# Tuning a minibinder against a VapC family toxin

The binder covered a largely helical surface of a type II toxin-antitoxin system VapC family toxin from Planctomycetota. This surface combined a patch of aromatic and aliphatic side chains with several aspartates and some exposed backbone. All structures and outcomes described here are computed predictions, and none has been checked by experiment.

Target sequence: MTPAFVLDSSVTMAWCFGDEFTPATAKLQDQLIDAAAIVPPHWPLEVINVLRTAEKRRRISVADSQLFVQSLRASAIQIDDGFSNQAFDHCFALCRAHGLTSYDAAYLELALRQQLPLASLDDDLRRVAKQLGVKVLGK

Starting binder, 76 residues: NEEEELLEESAKAFEEMVKEGKSEKDLRKAAKKFAKELRKMQKEKGNGKSTSSQVAYFPFMVLLLRLIDAFLKMRQ

A model of the two together, with the target as the first chain:
């Protein structure tokens, strides 16, 4: 299945928490029925971190957290395996040029390299993506 | 419960569509309709956009895709 967009953790977690639901992020979730998303290799660690924080604050039960993880694993979400020396250099350049963290730069580098839209709710990342001609989704 | 009934309804629909020779694309389109029906049912029950409602939606979507794969494999 061919990737249709790069998936940021902010959109991913909007699928988990009811108070973050929007029609725009729901539309992206429904696209996983007939298209794939692609993510950088650190995306799973970001998801774990958000879920553990939410569990500690009792925003989500452990049972629901586990069910969400099972659903993500069974979904058409592809982990990028194409991190090269060139991708390293591009991420580093993006960090310097735009003040991005390396984690945010990795999403943007992936979107640029794959020529895909970026799905994100992070306003700073969305702004930089638009400046570079990357279509943004999720809002 | 209503989610199980919708899943059973979708399974019958997918089986019939496979027997009629419908494409995988057609089955996935139907799956989108069933997934949206679950969202509507969750909203009408007054659960709104609770975390439990959102988590229930995603596994349902995954089950629809697994049903499609199972029925398509059985076609051959």
């Amino acid at each position: 299945m061919t990737p249709a967009f790069v998936l940021d953790s902010s959109v991913t977690m909007a699928w988990c928490f009811g108070d973050e639901f929007t029609p725009a992020t729901a539309k992206l979730q429904d696209q996983l029925i007939d298209a794939a998303a692609i993510v950088p290799p650190h995306w799973p660690l970001e998801v774990i971190n958000v879920l553990r924080t939410a569990e500690k604050r009792r925003r989500i039960s452990v049972a629901d957290s586990q069910l969400f993880v099972q659903s993500l694993r069974a979904s058409a979400i592809q982990i990028d395996d194409g991190f090269s020396n060139q991708a390293f250099d591009h991420c580093f350049a993006l960090c310097r040029a735009h003040g991005l963290t390396s984690y945010d730069a990795a999403y943007l580098e992936l979107a640029l390299r794959q020529q895909l839209p970026l799905a994100s709710l992070d306003d700073d990342l969305r702004r930089v993506a638009k400046q570079l001609g990357v279509k943004v989704l999720g809002k | 419960n209503e989610e199980e009934e919708l899943l059973e309804e979708s399974a019958k629909a997918f089986e019939e569509m496979v027997k009629e020779g419908k494409s995988e694309k057609d089955l996935r389109k139907a799956a989108k309709k069933f997934a949206k029906e679950l969202r509507k049912m969750q909203k009408e029950k007054g659960n709104g956009k609770s975390t439990s409602s959102q988590v229930a939606y995603f596994p349902f979507m995954v089950l629809l895709l697994r049903l499609i794969d199972a029925f398509l494999k059985m076609r051959q």

In the starting model, binder helix 3 lay across the hydrophobic patch, with its F58 among target W15, L32, F68 and L72. Helix 2 offered basic side chains to target D30 and D34. Each trial made one replacement in the template, meaning the best design up to that point.

## Helices 1 and 2

The first trial made K32E, and benchmarked against the template, this variant ranked lower for predicted binding. Binder K32, on helix 2, had rested against target I33 and D34 and formed a salt bridge with the latter. With glutamate there, the complex could not be modelled reliably. A negative charge facing an aspartate probably turned attraction into repulsion, and the lysine was retained.

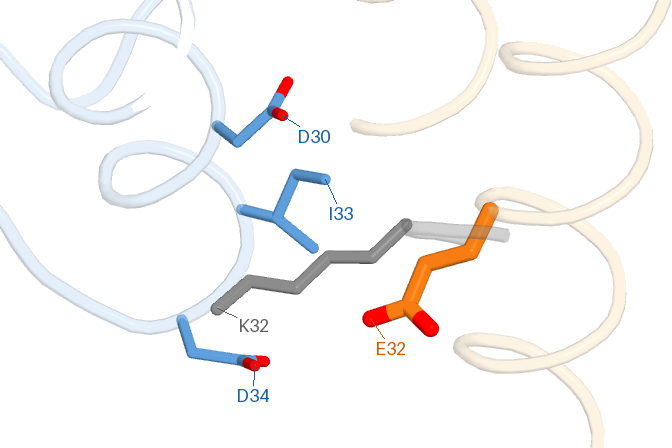
Binder K32E near target D30, I33 and D34, with the old side chain gray, the new one orange and target residues blue. Only one of the repeated predictions is pictured each time, with dashes for its possible hydrogen bonds; the text goes by what most predictions agree on, which may be fewer bonds.

The S10A variant was predicted to be a stronger binder than the template. Neither residue at this helix 1 position touched the target consistently. Elsewhere, binder M61 gained contact with target L32, while binder F58 lost contact with target Q29. These shifts did not clearly explain the gain, although alanine favors helices more than serine does and may have steadied the fold. S10A became part of the template.

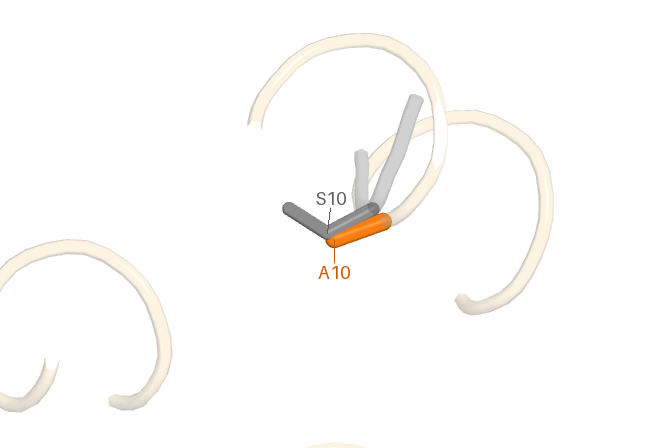
Binder S10A, with no target residue close enough to be drawn.

## The first turns of helix 3

With Y57L engineered into the binder, the target was expected to find it a looser partner. Binder Y57 had leaned on target Q29 and hydrogen-bonded to target D30. Leucine could supply neither the ring nor the hydroxyl, and the variant had no dependable docked arrangement.

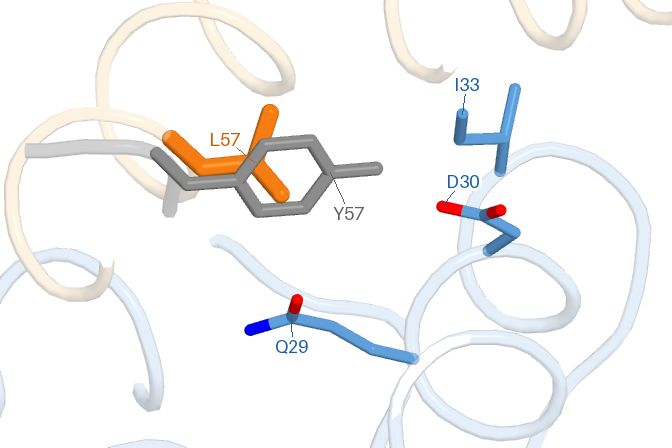
Binder Y57L beside target Q29, D30 and I33.

When Y57A was introduced into the template, predicted binding declined. Alanine made no lasting contact with the target. Binder F58 regained target Q29 but lost target L32, and binder T51 and V55 drew away from target I60 and D64, respectively. Together, the two replacements suggested that this site needed the tyrosine's reach, its hydrogen bond or both, so Y57 stayed.

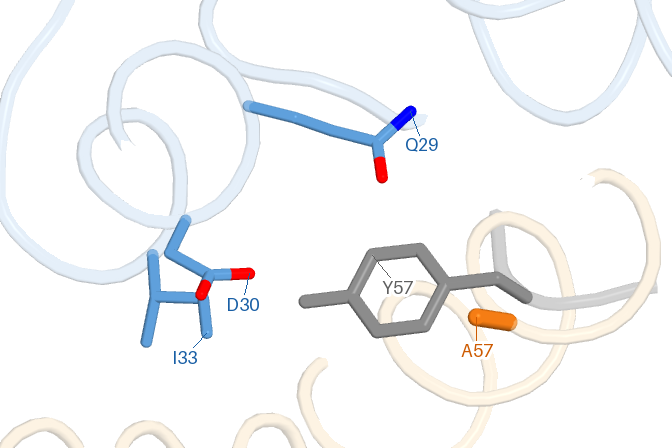
Binder Y57A beside target Q29, D30 and I33.

For Q54Y, the computed change in binding was essentially nil. Binder Q54 had lain against target F21, and the larger tyrosine reached target G18 as well. Binder K36 also met target D30, while binder V55 lost target D64. The added aromatic surface brought no evident benefit and was not kept.

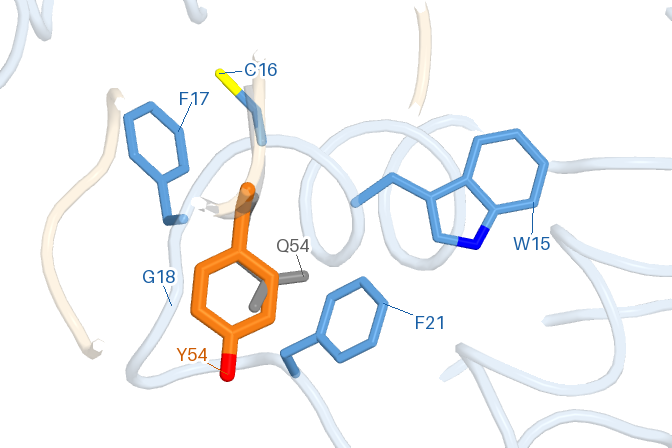
Binder Q54Y with target W15, C16, F17, G18 and F21.

Set against the template, the Q54E variant ranked about equally for predicted binding. Glutamate gave up the contact with target F21. Binder T51 lost target I60 and binder V55 lost target D64 and L67, while binder K36 gained target D30. Despite these losses the outcome hardly moved, a reminder that contacts alone are an imperfect guide.

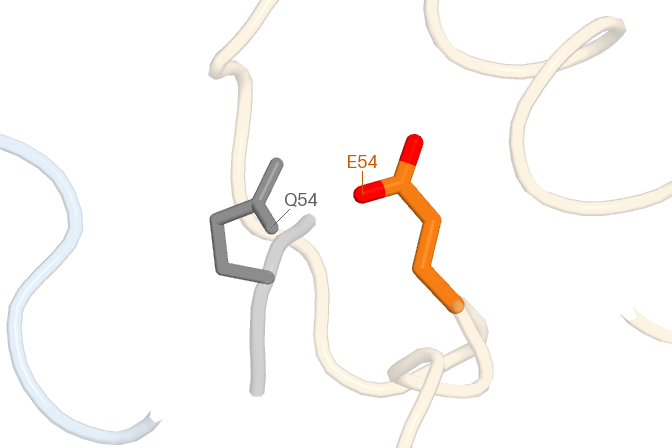
Binder Q54E, with the old binder laid onto the new pose and no target residue close enough to be drawn.

The Q54V variant was much like the template in modelled binding. The compact, branched valine nestled against target W15, C16 and G18 in addition to F21, and binder V55 also reached target C16. A snugger-looking fit again brought no advantage, so glutamine remained.

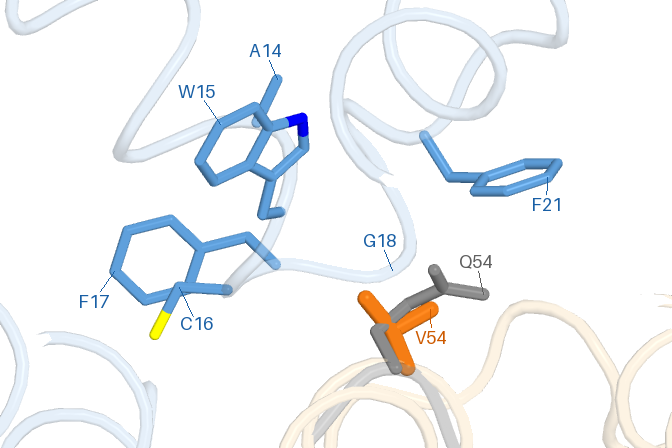
Binder Q54V among target A14, W15, C16, F17, G18 and F21.

## Around target I33

Given R28Y, the binder was predicted to be a far looser partner for the target. Binder R28, on helix 2, had hydrogen-bonded to the backbone of target I33 and lain along I33 and D34. No trustworthy pose emerged with tyrosine. A rigid, neutral ring probably could not reproduce the way a flexible, positive arginine reached the backbone beside an acidic residue.

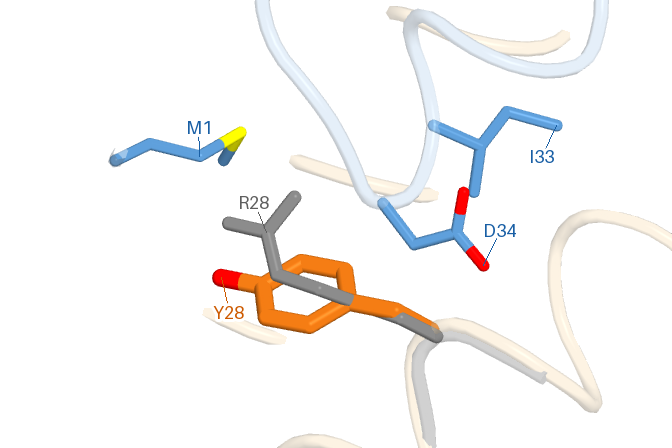
Binder R28Y near target M1, I33 and D34, with the variant laid onto the earlier design's pose.

When M61K was placed in the template, computed binding fell sharply. Binder M61, on helix 3, had fitted against target Q29, L32 and I33, whereas the lysine variant's position on the target was uncertain. Although similar in length, lysine carries a charge that would likely be costly to bury against leucine and isoleucine. Both R28 and M61 were retained.

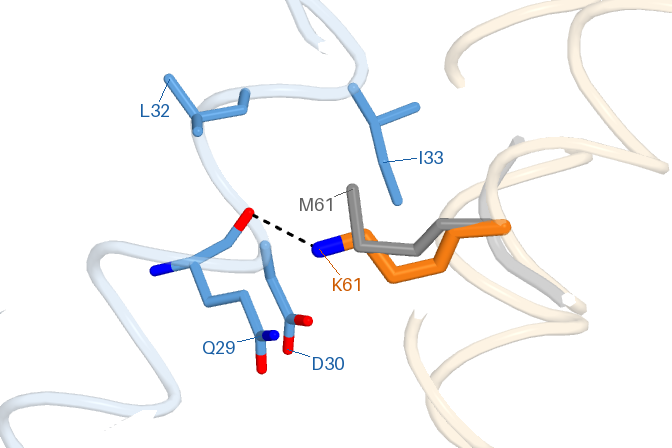
Binder M61K against target Q29, D30, L32 and I33.

## Along helix 3

Q54N registered no appreciable change in predicted binding. The shorter asparagine no longer held target F21, binder T51 lost target I60, and binder K36 gained target D30. Position 54 had thus accepted aromatic, acidic, aliphatic and small polar side chains alike, suggesting that little depended on it.

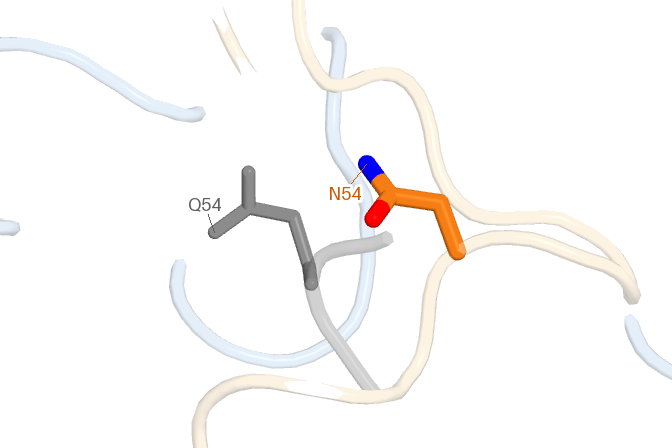
Binder Q54N, with the old binder laid onto the new pose and no target residue near enough to show.

Compared with the template, the P59A variant ranked far higher for predicted binding. Proline and alanine both touched target L67. Binder F58 recovered target Q29, while binder M61 lost target L32, and binder R39 lost target A26 and its salt bridge with target D30.

These exchanges hardly accounted for so large a gain, and the likelier cause lay in the backbone. Proline lacks the amide hydrogen needed for a helical hydrogen bond and tends to bend a helix. Alanine probably allowed a more regular helix 3, right beside the deeply engaged F58. P59A joined S10A in the template.

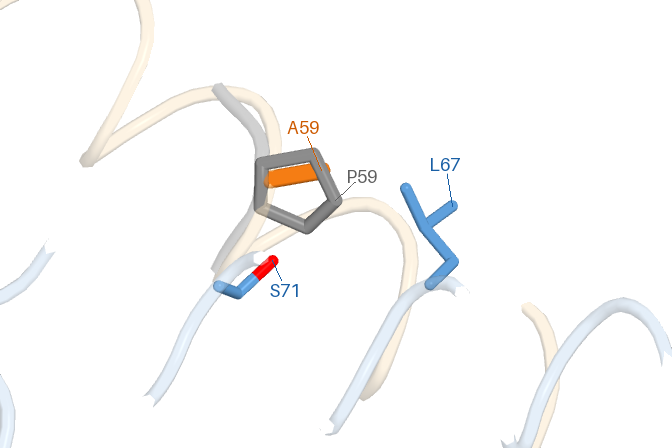
Binder P59A next to target L67 and S71.

The L64M variant was predicted to bind about as well as this new template. Neither leucine nor methionine at binder position 64 engaged the target steadily. Exchanging similar hydrophobic residues off the contact face apparently mattered little, and leucine stayed.

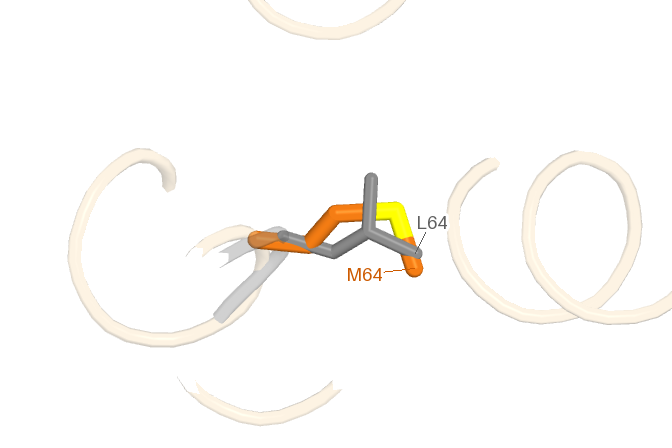
Binder L64M, with no target residue within drawing range.

With S52A built in, the target was expected to find the binder an essentially unchanged partner. Binder S52 had hydrogen-bonded to target D64, which alanine only grazed. The bond may have been worth little because water could replace it, or alanine's helical preference may have offset its loss. The serine was kept.

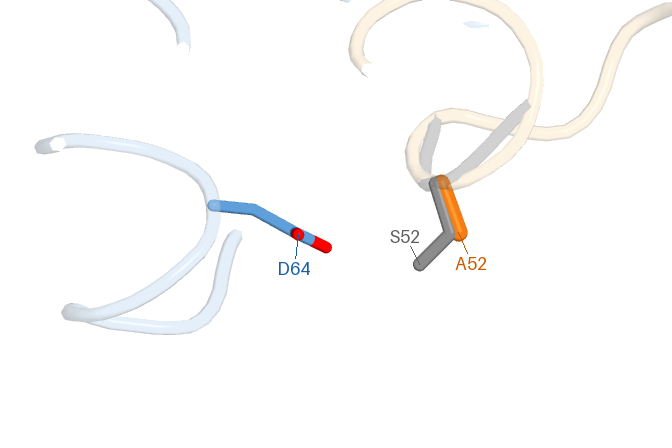
Binder S52A opposite target D64.

When L63R entered the template, predicted binding held steady. Binder position 63 had no persistent target contact with either side chain. Unlike the lysine at 61, this new charge presumably could remain in solvent. It was not carried forward.

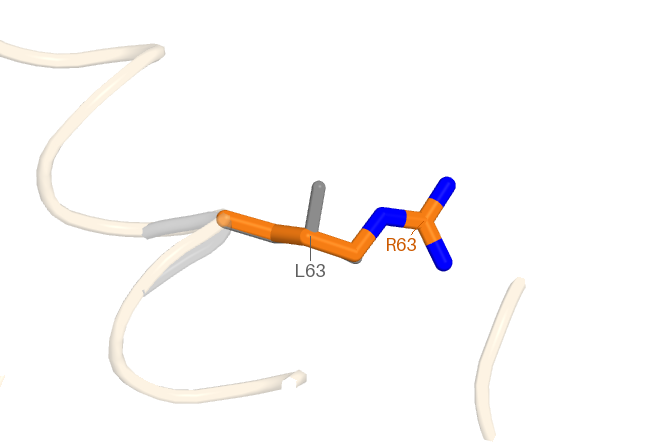
Binder L63R, with no target residue close enough to appear.

## Beside target G18 and F21

For R39L, the computed change in binding was a decrease. In the current template, binder R39 of helix 2 rested on target F21 and hydrogen-bonded to target Q29. Leucine made no stable contact, and binder R28 also lost its packing against target D34. Arginine's length and polar tip therefore seemed useful even without its earlier salt bridge, and it was retained.

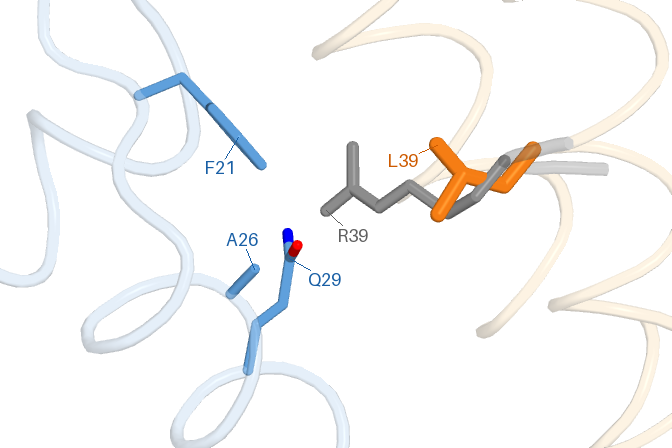
Binder R39L near target F21, A26 and Q29.

Benchmarked against the template, the S50T variant ranked about level for predicted binding. Both serine and threonine, in the loop before helix 3, merely brushed target G18. The extra methyl group apparently found nothing to fill, and the template stood.

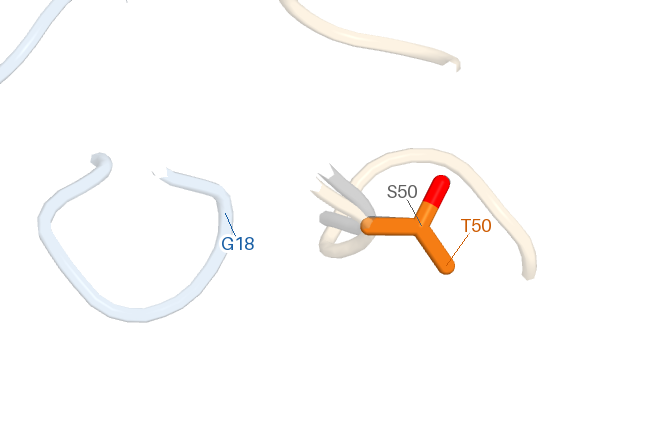
Binder S50T beside target G18.

## The whole interface

The best design carried S10A+P59A. It was predicted to bind far better than the starting binder, and its interface was modelled with confidence.

Final binder: NEEEELLEEAAKAFEEMVKEGKSEKDLRKAAKKFAKELRKMQKEKGNGKSTSSQVAYFAFMVLLLRLIDAFLKMRQ

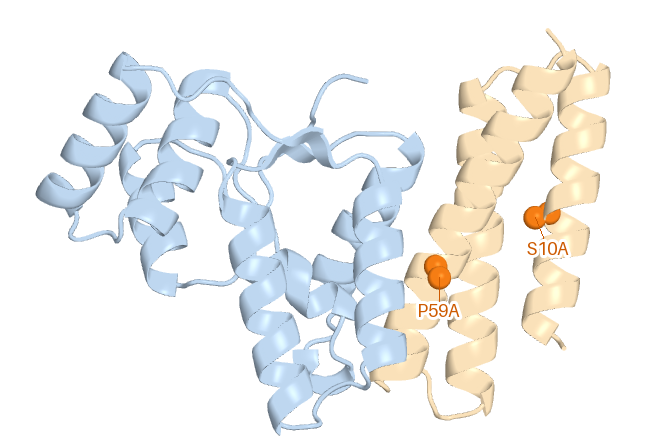
The final complex, with the target pale blue, the binder pale orange and the side chains that differ from the start as orange spheres.

The predictions favored a hydrophobic helix 3 face, with binder F58 against target W15, F68 and L72, flanked by binder V55, V62 and L65. Binder T51 added a hydrogen bond to the backbone of target G18. These positions were never varied, so their importance was inferred from contacts alone.

Among the tested positions, the predictions favored an uncharged methionine at binder 61 against target I33, and a tyrosine at binder 57 bonding to target D30. On helix 2 they favored long, basic side chains: R28 and K32 at target I33 and D34, and R39 at target F21 and Q29. Alanine was preferred at binder 10 and especially 59, probably for helix stability, while positions 50, 52, 54, 63 and 64 tolerated the replacements tried without gain. The models argued against an acid facing target D34, a charge at binder 61, tyrosine at 28, shorter nonpolar residues at 39 or 57, and proline in the middle of the binding helix.